Refining a nanobody against a C40 family peptidase

The target, a C40 family peptidase from Pseudemcibacter aquimaris: MQNRDDIIMAARSWLGRPWRHQGRSSTGIDCAGLVVLVARSLGLADHDVSGYRRTPHAGRFVAAFREAMEEIRIADLKTGDVILFADGTSPCHVAFYAAGEDQPRIIHAHALRRKVVEEIYTADWQKKAIHAFRFYGVAD

The starting binder, a nanobody: EVQLVESGGGLVQAGGSLRLSCVASGITFSTELMAWYRQPPGNERDWVATILGENTNYADSVKGRFTVSRDNAKNTLYLQMNSLEPEDTATYYCWDVERDIWGQGTLVTVSS

Backbone model:
Amino acid sequence: MQNRDDIIMAARSWLGRPWRHQGRSSTGIDCAGLVVLVARSLGLADHDVSGYRRTPHAGRFVAAFREAMEEIRIADLKTGDVILFADGTSPCHVAFYAAGEDQPRIIHAHALRRKVVEEIYTADWQKKAIHAFRFYGVAD
Amino acid sequence: EVQLVESGGGLVQAGGSLRLSCVASGITFSTELMAWYRQPPGNERDWVATILGENTNYADSVKGRFTVSRDNAKNTLYLQMNSLEPEDTATYYCWDVERDIWGQGTLVTVSS
């Protein structure tokens, strides 16, 4: 059983790493890849993430997360949860949520920066948040 | 084509140690993200440990007893298992997480 801090520690181990491409996808799929790889690396993937892999070309981003994860209210976000954003230049974008000491933070593969970054979960990001998801089998 | 082959399993008494190896054959295995899983008899696979670059993570049940490491020059992933308990009895698998390739497993039996 994984705790919430383990999820964020795994996500942070990706910081600064570029996303590899061959047969490149949209920026939304790159950010989803971070979620897939973190989930797989922690044993959270064997039921949820494989379904996502089978339909990357279907373009059903929200449906894939709903199939793989528990949908929660954005108001109920906790460290280790995943936020889905509406991005005007990309159909969907996702990030990990981490409670910060002063302000909450997000960790995500950033298309324009072409690497994994961590930044403050600003009011501008919060306005774009449309769905939130939680991994099954996570302990507090 | 990448194939992963685990070795080093066997029968060991409780309190003993074993070192498992996972050798990649083919051009390359992932030098970034590799994992160890285990499948106890009659159960599903359980996560054991992950290595990402130099960063490691462990399941709570093995922390302090198991150490994952790798030798990229030899395309080999290791799992050093100390203070083994009967509950550690399982088939141990290595996983190239990025390529989604599993080895065939090596059996570890810990007797009391």

Residues are numbered sequentially along each chain, not by an antibody scheme. All structures and binding outcomes here are computed, and none has been measured.

The site combines helical target residues, including M9, A10, S13, W14 and R40 to L42, with loop residues such as R17, S25 and S26. At the start, the binder's CDR2 lies against target S13, W14 and S41, while CDR3 rests on target R40. Binder E32 in CDR1 forms a salt bridge with target R17, and framework W47 covers target Q2, L42 and G43.

1. We begin with L52I/N55L/E98Q. In CDR2, L52 touches target S13 and W14, and N55 touches target S13. E98 in CDR3 has no steady partner. Predicted affinity after these swaps stands above that of the starting design. The pose shifts, bringing I52 to target A10 and L55 to target M9, while Q98 hydrogen-bonds with target S13, R17 and S26 and lies against W14. Binder E32 loses its salt bridge. Nonpolar pairing and an amide that both donates and accepts hydrogen bonds may each contribute. This becomes the current lead.

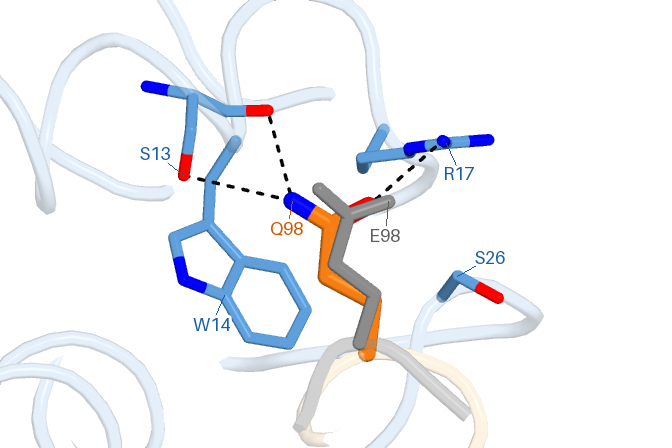
E98Q near target S13, W14, R17 and S26, with the old binder laid onto the new pose (old side chain gray, new orange, target blue). Dashes in these pictures mark polar contacts in a single prediction; the description keeps to bonds found in a majority of the models.

2. In L33P/R99T, the outgoing CDR1 leucine touches target S41, and the CDR3 arginine grazes target S25 and S26. Let's talk about this pair: it is predicted to hurt binding badly. No reliable pose emerges. Proline may distort CDR1, though either swap could be responsible.

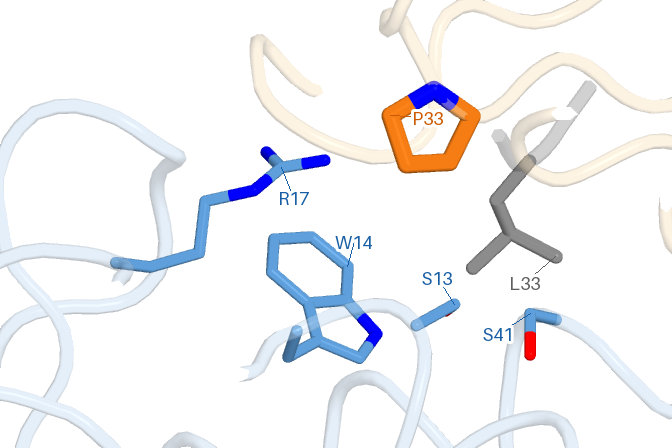
L33P, with target S13, W14, R17 and S41.

3. Q98L replaces the CDR3 amide that hydrogen-bonds with target S13 and R17. If this swap is made, binding is expected to be far poorer. The binder cannot be placed with confidence. Leucine's side chain makes no hydrogen bonds, which this particular pose probably relies on.

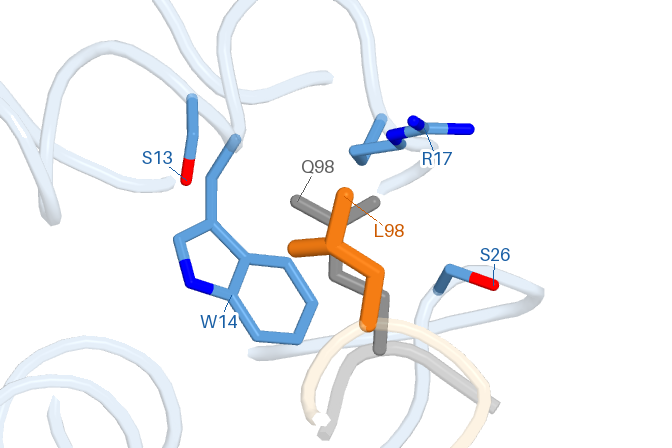
Q98L, with target S13, W14, R17 and S26.

4. G53F puts a ring on a CDR2 glycine with no steady target contact. The short version: much worse predicted binding. With no dependable pose, the cause is unclear, but the ring may not fit the lead as it currently sits.

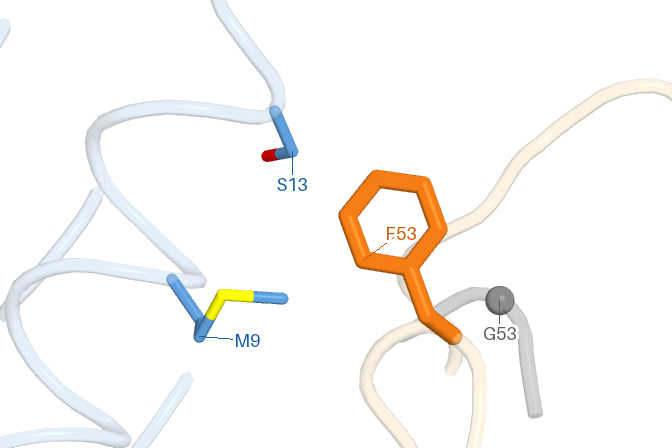
G53F, with target M9 and S13.

5. T50I/V97T changes a CDR2 threonine that hydrogen-bonds to the backbone of target S41 and touches L42, plus a CDR3 valine resting on target S41. The predicted outcome, compared with the current lead, is a large loss. The binder's placement becomes uncertain. Removing the hydroxyl at 50 or adding one at 97 could explain it.

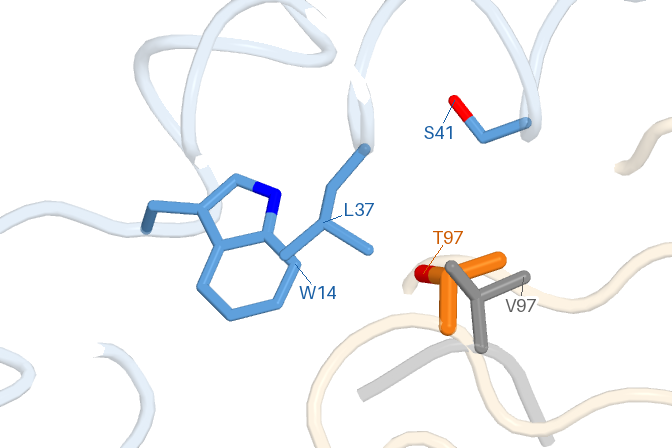
V97T, with target W14, L37 and S41.

6. G53F/N57L changes the same glycine along with N57 in CDR2, which hydrogen-bonds to target Q2 and D6 and touches L42. Predicted affinity after these swaps stands far above that of the current lead. The pose shifts again: F53 nestles against target S13, W14, R17 and S26, and L57 against target D6 and L42. Binder V97 gains a backbone hydrogen bond to target R40, while binder L33 and V97 leave target S41. Since G53F alone fares poorly, releasing N57's polar contacts may let the binder move to accommodate the ring. N57L is not tested alone. Both swaps are carried forward.

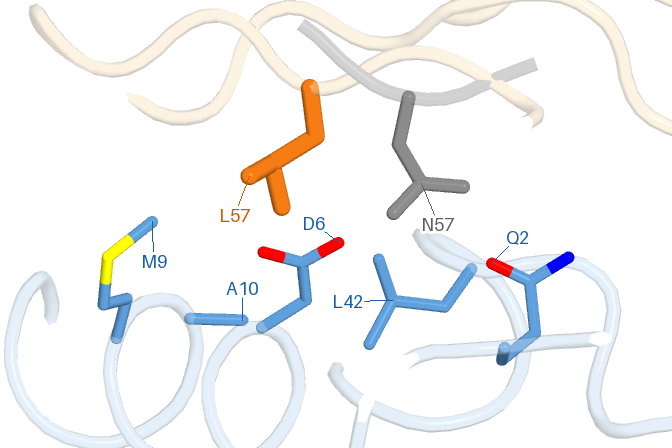
N57L, with target Q2, D6, M9, A10 and L42.

7. L33K/L55M/L57G replaces leucines that touch target W14 and L37 (from 33), M9 (from 55), and D6 and L42 (from 57). Let's talk about this trio: it sharply hurts modelled binding. No convincing complex forms. A charge beside nonpolar residues and a gap at 57 are both plausible causes.

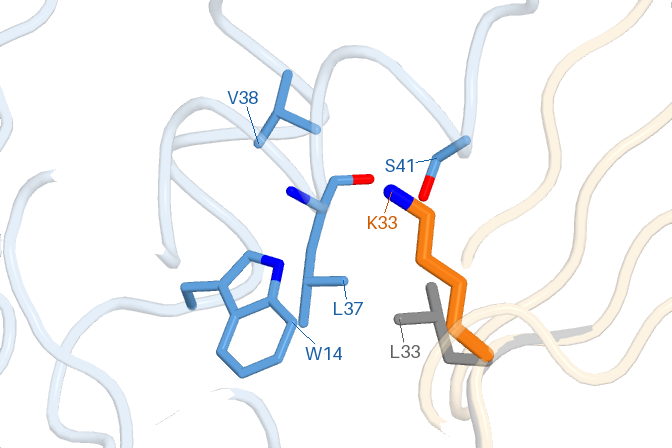
L33K laid onto the earlier design's pose, with target W14, L37, V38 and S41.

8. W95S/Q98W alters CDR3, where W95 lies against target R40 and H47, and Q98 now touches target S25 and hydrogen-bonds to the backbone of S26. If these swaps are made, predicted binding is much poorer. S95 has no steady contact. W98 reaches target W14, S25 and L37, but binder F53 loses target S26. The new ring apparently fails to replace the old one, or crowds its neighbors.

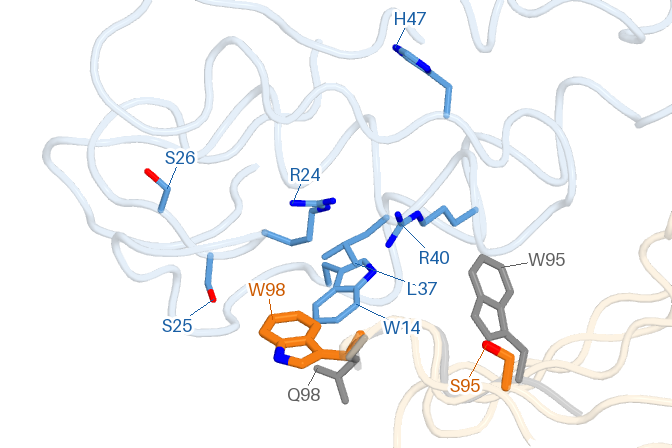
Q98W and W95S, with target W14, R24, S25, S26, L37, R40 and H47.

9. D100N neutralizes a CDR3 aspartate with no steady partner. The short version: no change expected in binding. N100 only brushes target R40 and H47, suggesting a peripheral position. The lead keeps D100.

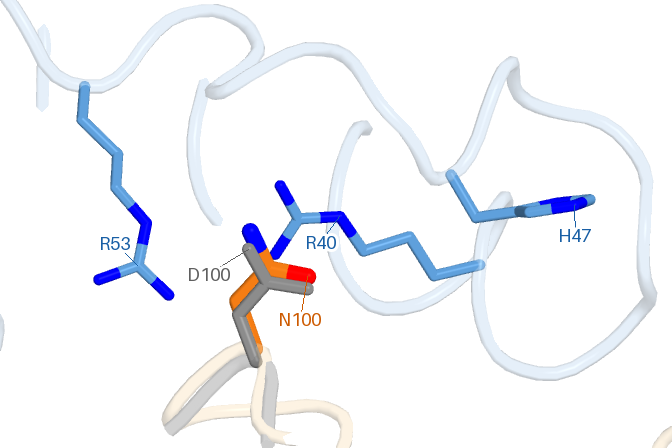
D100N, with target R40, H47 and R53.

10. L33A trims the CDR1 leucine touching target W14 and L37. Against the current lead, the computed binding outcome is a wash. A33 still meets target W14, which binder E32 and I52 now reach too, perhaps compensating for the lost bulk. The lead keeps L33.

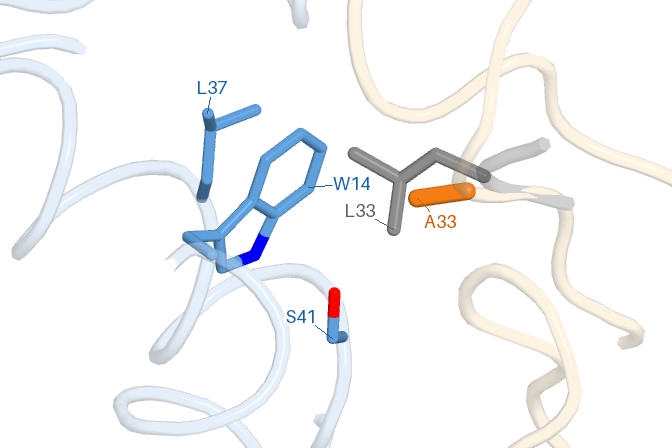
L33A, with target W14, L37 and S41.

11. Q98A removes the amide lying by target S25 and S26. Predicted affinity after this swap stands level with that of the current lead. A98 makes only glancing contact with target R24, L37 and R40. The glutamine seems to matter less since the pose shifted in design 6, though it stays in the lead.

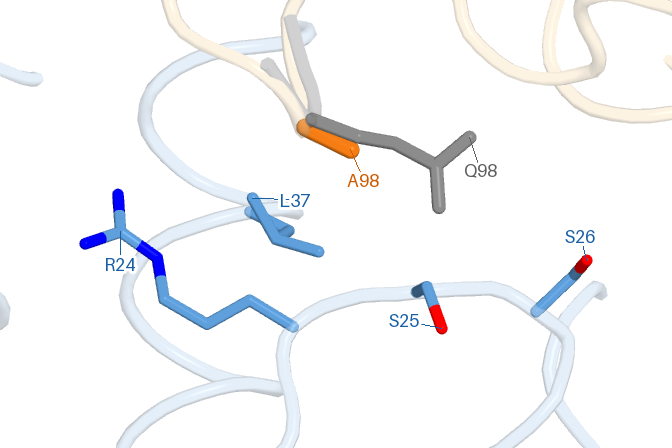
Q98A, with target R24, S25, S26 and L37.

12. In T50W/L57H/D100E, the outgoing T50 hydrogen-bonds to target S41, L57 touches target D6 and L42, and D100 has no steady contact. Let's talk about this combination: it is predicted to hurt binding severely. No trustworthy pose results. Rings at 50 and 57 may crowd the helices, but the effects cannot be separated.

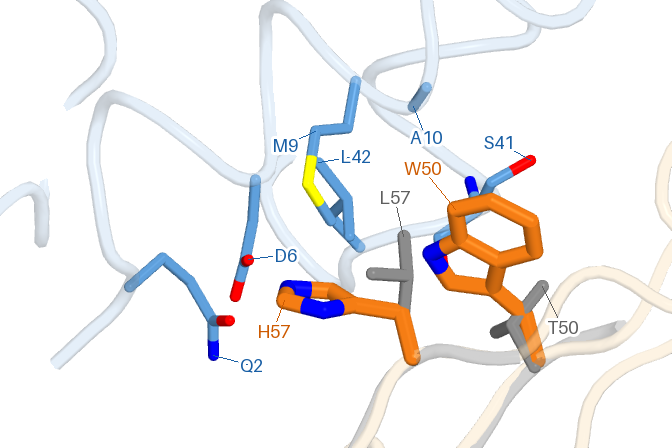
L57H and T50W laid onto the earlier design's pose, with target Q2, D6, M9, A10, S41 and L42.

13. T50F changes only the threonine bonded to the backbone of target S41. If this swap is made, binding is expected to be far poorer. The binder finds no settled position. Isoleucine, tryptophan and phenylalanine at 50 all add bulk and remove the hydroxyl, and this isolated swap suggests that at least one of those changes is costly.

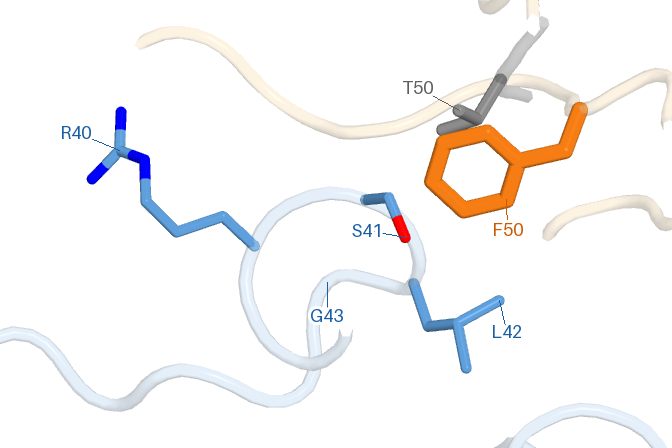
T50F, with target R40, S41, L42 and G43.

14. L57Y/Q98N replaces the leucine against target D6 and L42 and shortens the glutamine by target S25 and S26. The short version: much worse predicted binding. The pose is unresolved. Because alanine is tolerated at 98, the bulky tyrosine is the likelier cause, although asparagine is not ruled out.

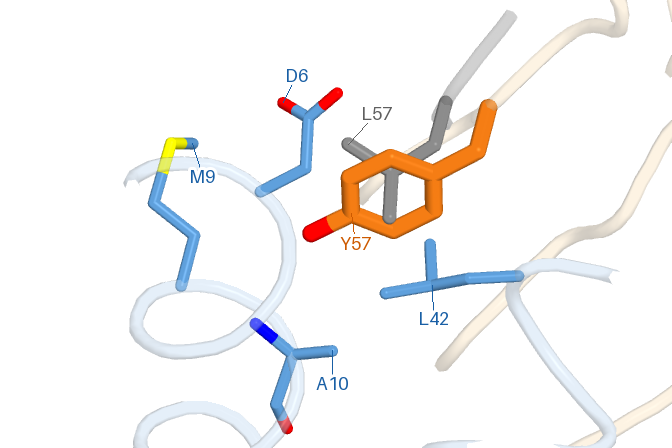
L57Y, with target D6, M9, A10 and L42.

15. L55F enlarges the CDR2 residue resting on target M9. With the current lead as the comparison, the predicted binding outcome is a wash. F55 keeps that contact and adds target S13, while binder I52 trades target S41 for S13. There seems to be room for a ring but little benefit, and L55 stays.

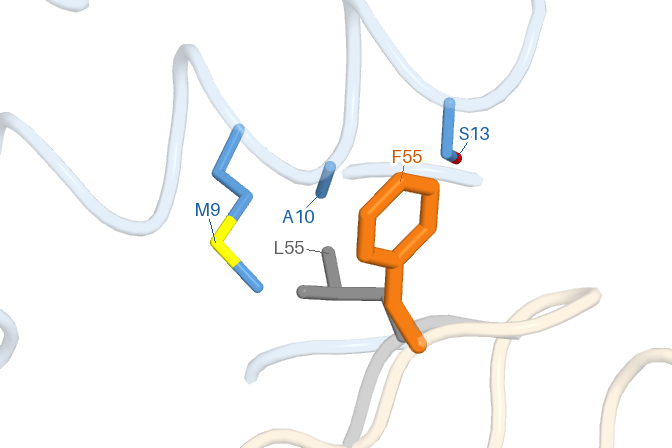
L55F, with target M9, A10 and S13.

16. I52Y/L57K/V97D changes I52, which touches target A10 and S41, L57 by target D6 and L42, and V97 against target R40. Predicted affinity after these swaps stands far below that of the current lead. No credible pose appears. Although the new charges could in principle pair with target D6 and R40, burying them may cost too much, or the tyrosine may not fit.

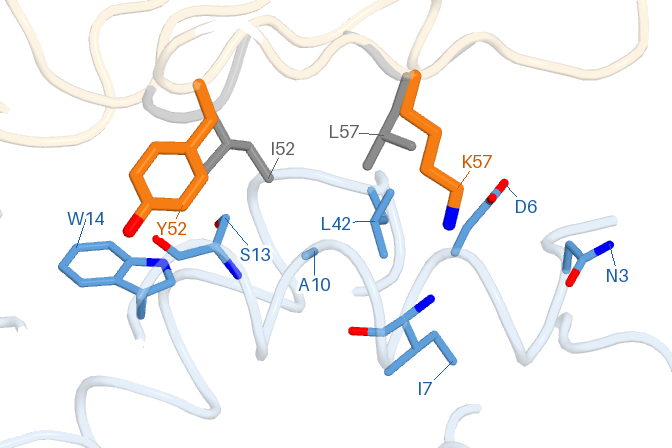
I52Y and L57K laid onto the earlier design's pose, with target N3, D6, I7, A10, S13, W14 and L42.

17. V97L lengthens the CDR3 residue that touches target R40 and hydrogen-bonds to it through the binder's backbone. Let's talk about this swap: it helps predicted binding. L97 keeps both interactions and also reaches target S41, so the extra carbon probably fills spare space. In CDR1, L33 gains contact with target S26 as E32 loses its hydrogen bond there. This becomes the current lead.

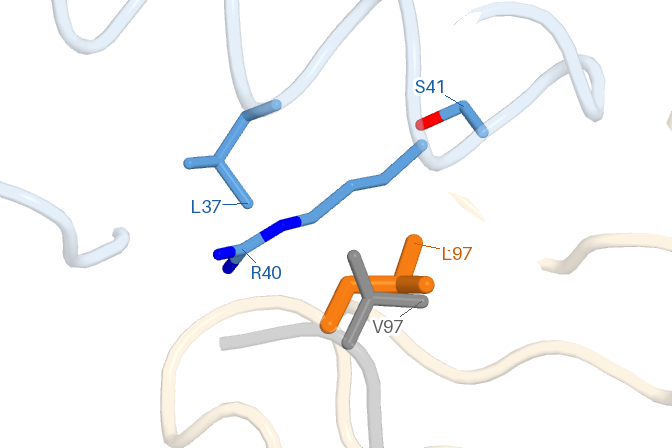
V97L, with target L37, R40 and S41.

18. D100N now acts on an aspartate that forms a salt bridge with target R40. If this swap is made, binding is expected to be comparable. N100 stays against the arginine without the charge pairing, so the bridge seems to add little, perhaps because water competes for it. The lead keeps D100.

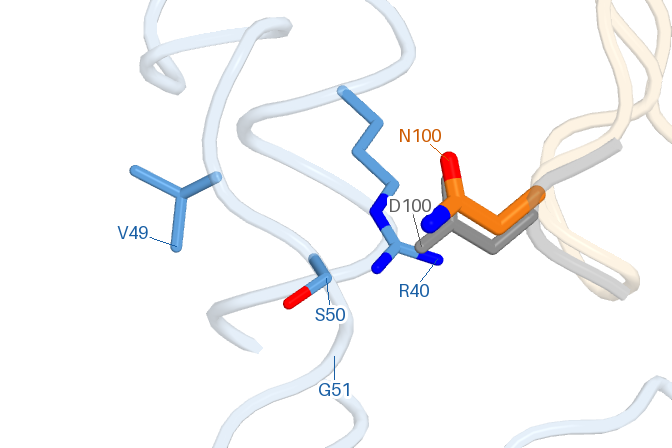
D100N, with target R40, V49, S50 and G51.

The best binder is design 17, carrying L52I/G53F/N55L/N57L/V97L/E98Q. It is predicted to bind far better than the start, with moderate confidence in the modelled interface.

Its sequence: EVQLVESGGGLVQAGGSLRLSCVASGITFSTELMAWYRQPPGNERDWVATIIFELTLYADSVKGRFTVSRDNAKNTLYLQMNSLEPEDTATYYCWDLQRDIWGQGTLVTVSS

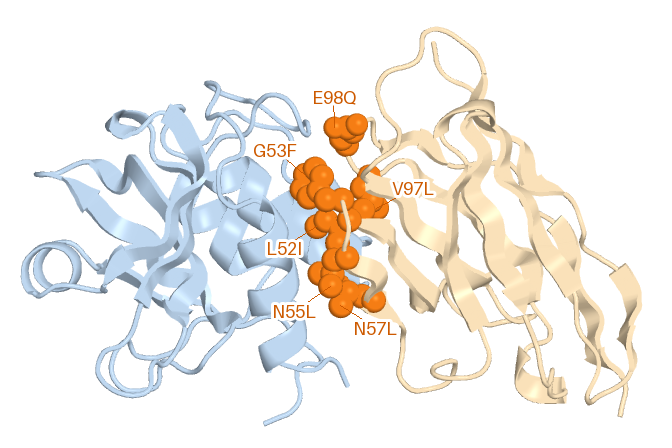
The final complex, with the target pale blue, the binder pale orange and side chains that differ from the start as orange spheres.

The predictions favor a largely nonpolar CDR2: I52 against target A10 and W14, leucine or phenylalanine at 55 on target M9, and F53 among target S13, W14, R17 and S26, provided L57 accompanies it beside target L42. They also favor keeping the small, polar T50 bonded to target S41, with W95 and the aliphatic L97 against target R40. Framework Y37 and W47, never varied, meet the target from R40 to G43.

In the later pose, binder positions 33 and 98 each tolerate alanine, and 100 needs no charge. The predictions argue against bulk at 50 and, less firmly because the swaps come in groups, against moving away from leucine at 57, polar residues at 97, proline or lysine at 33, and shrinking W95.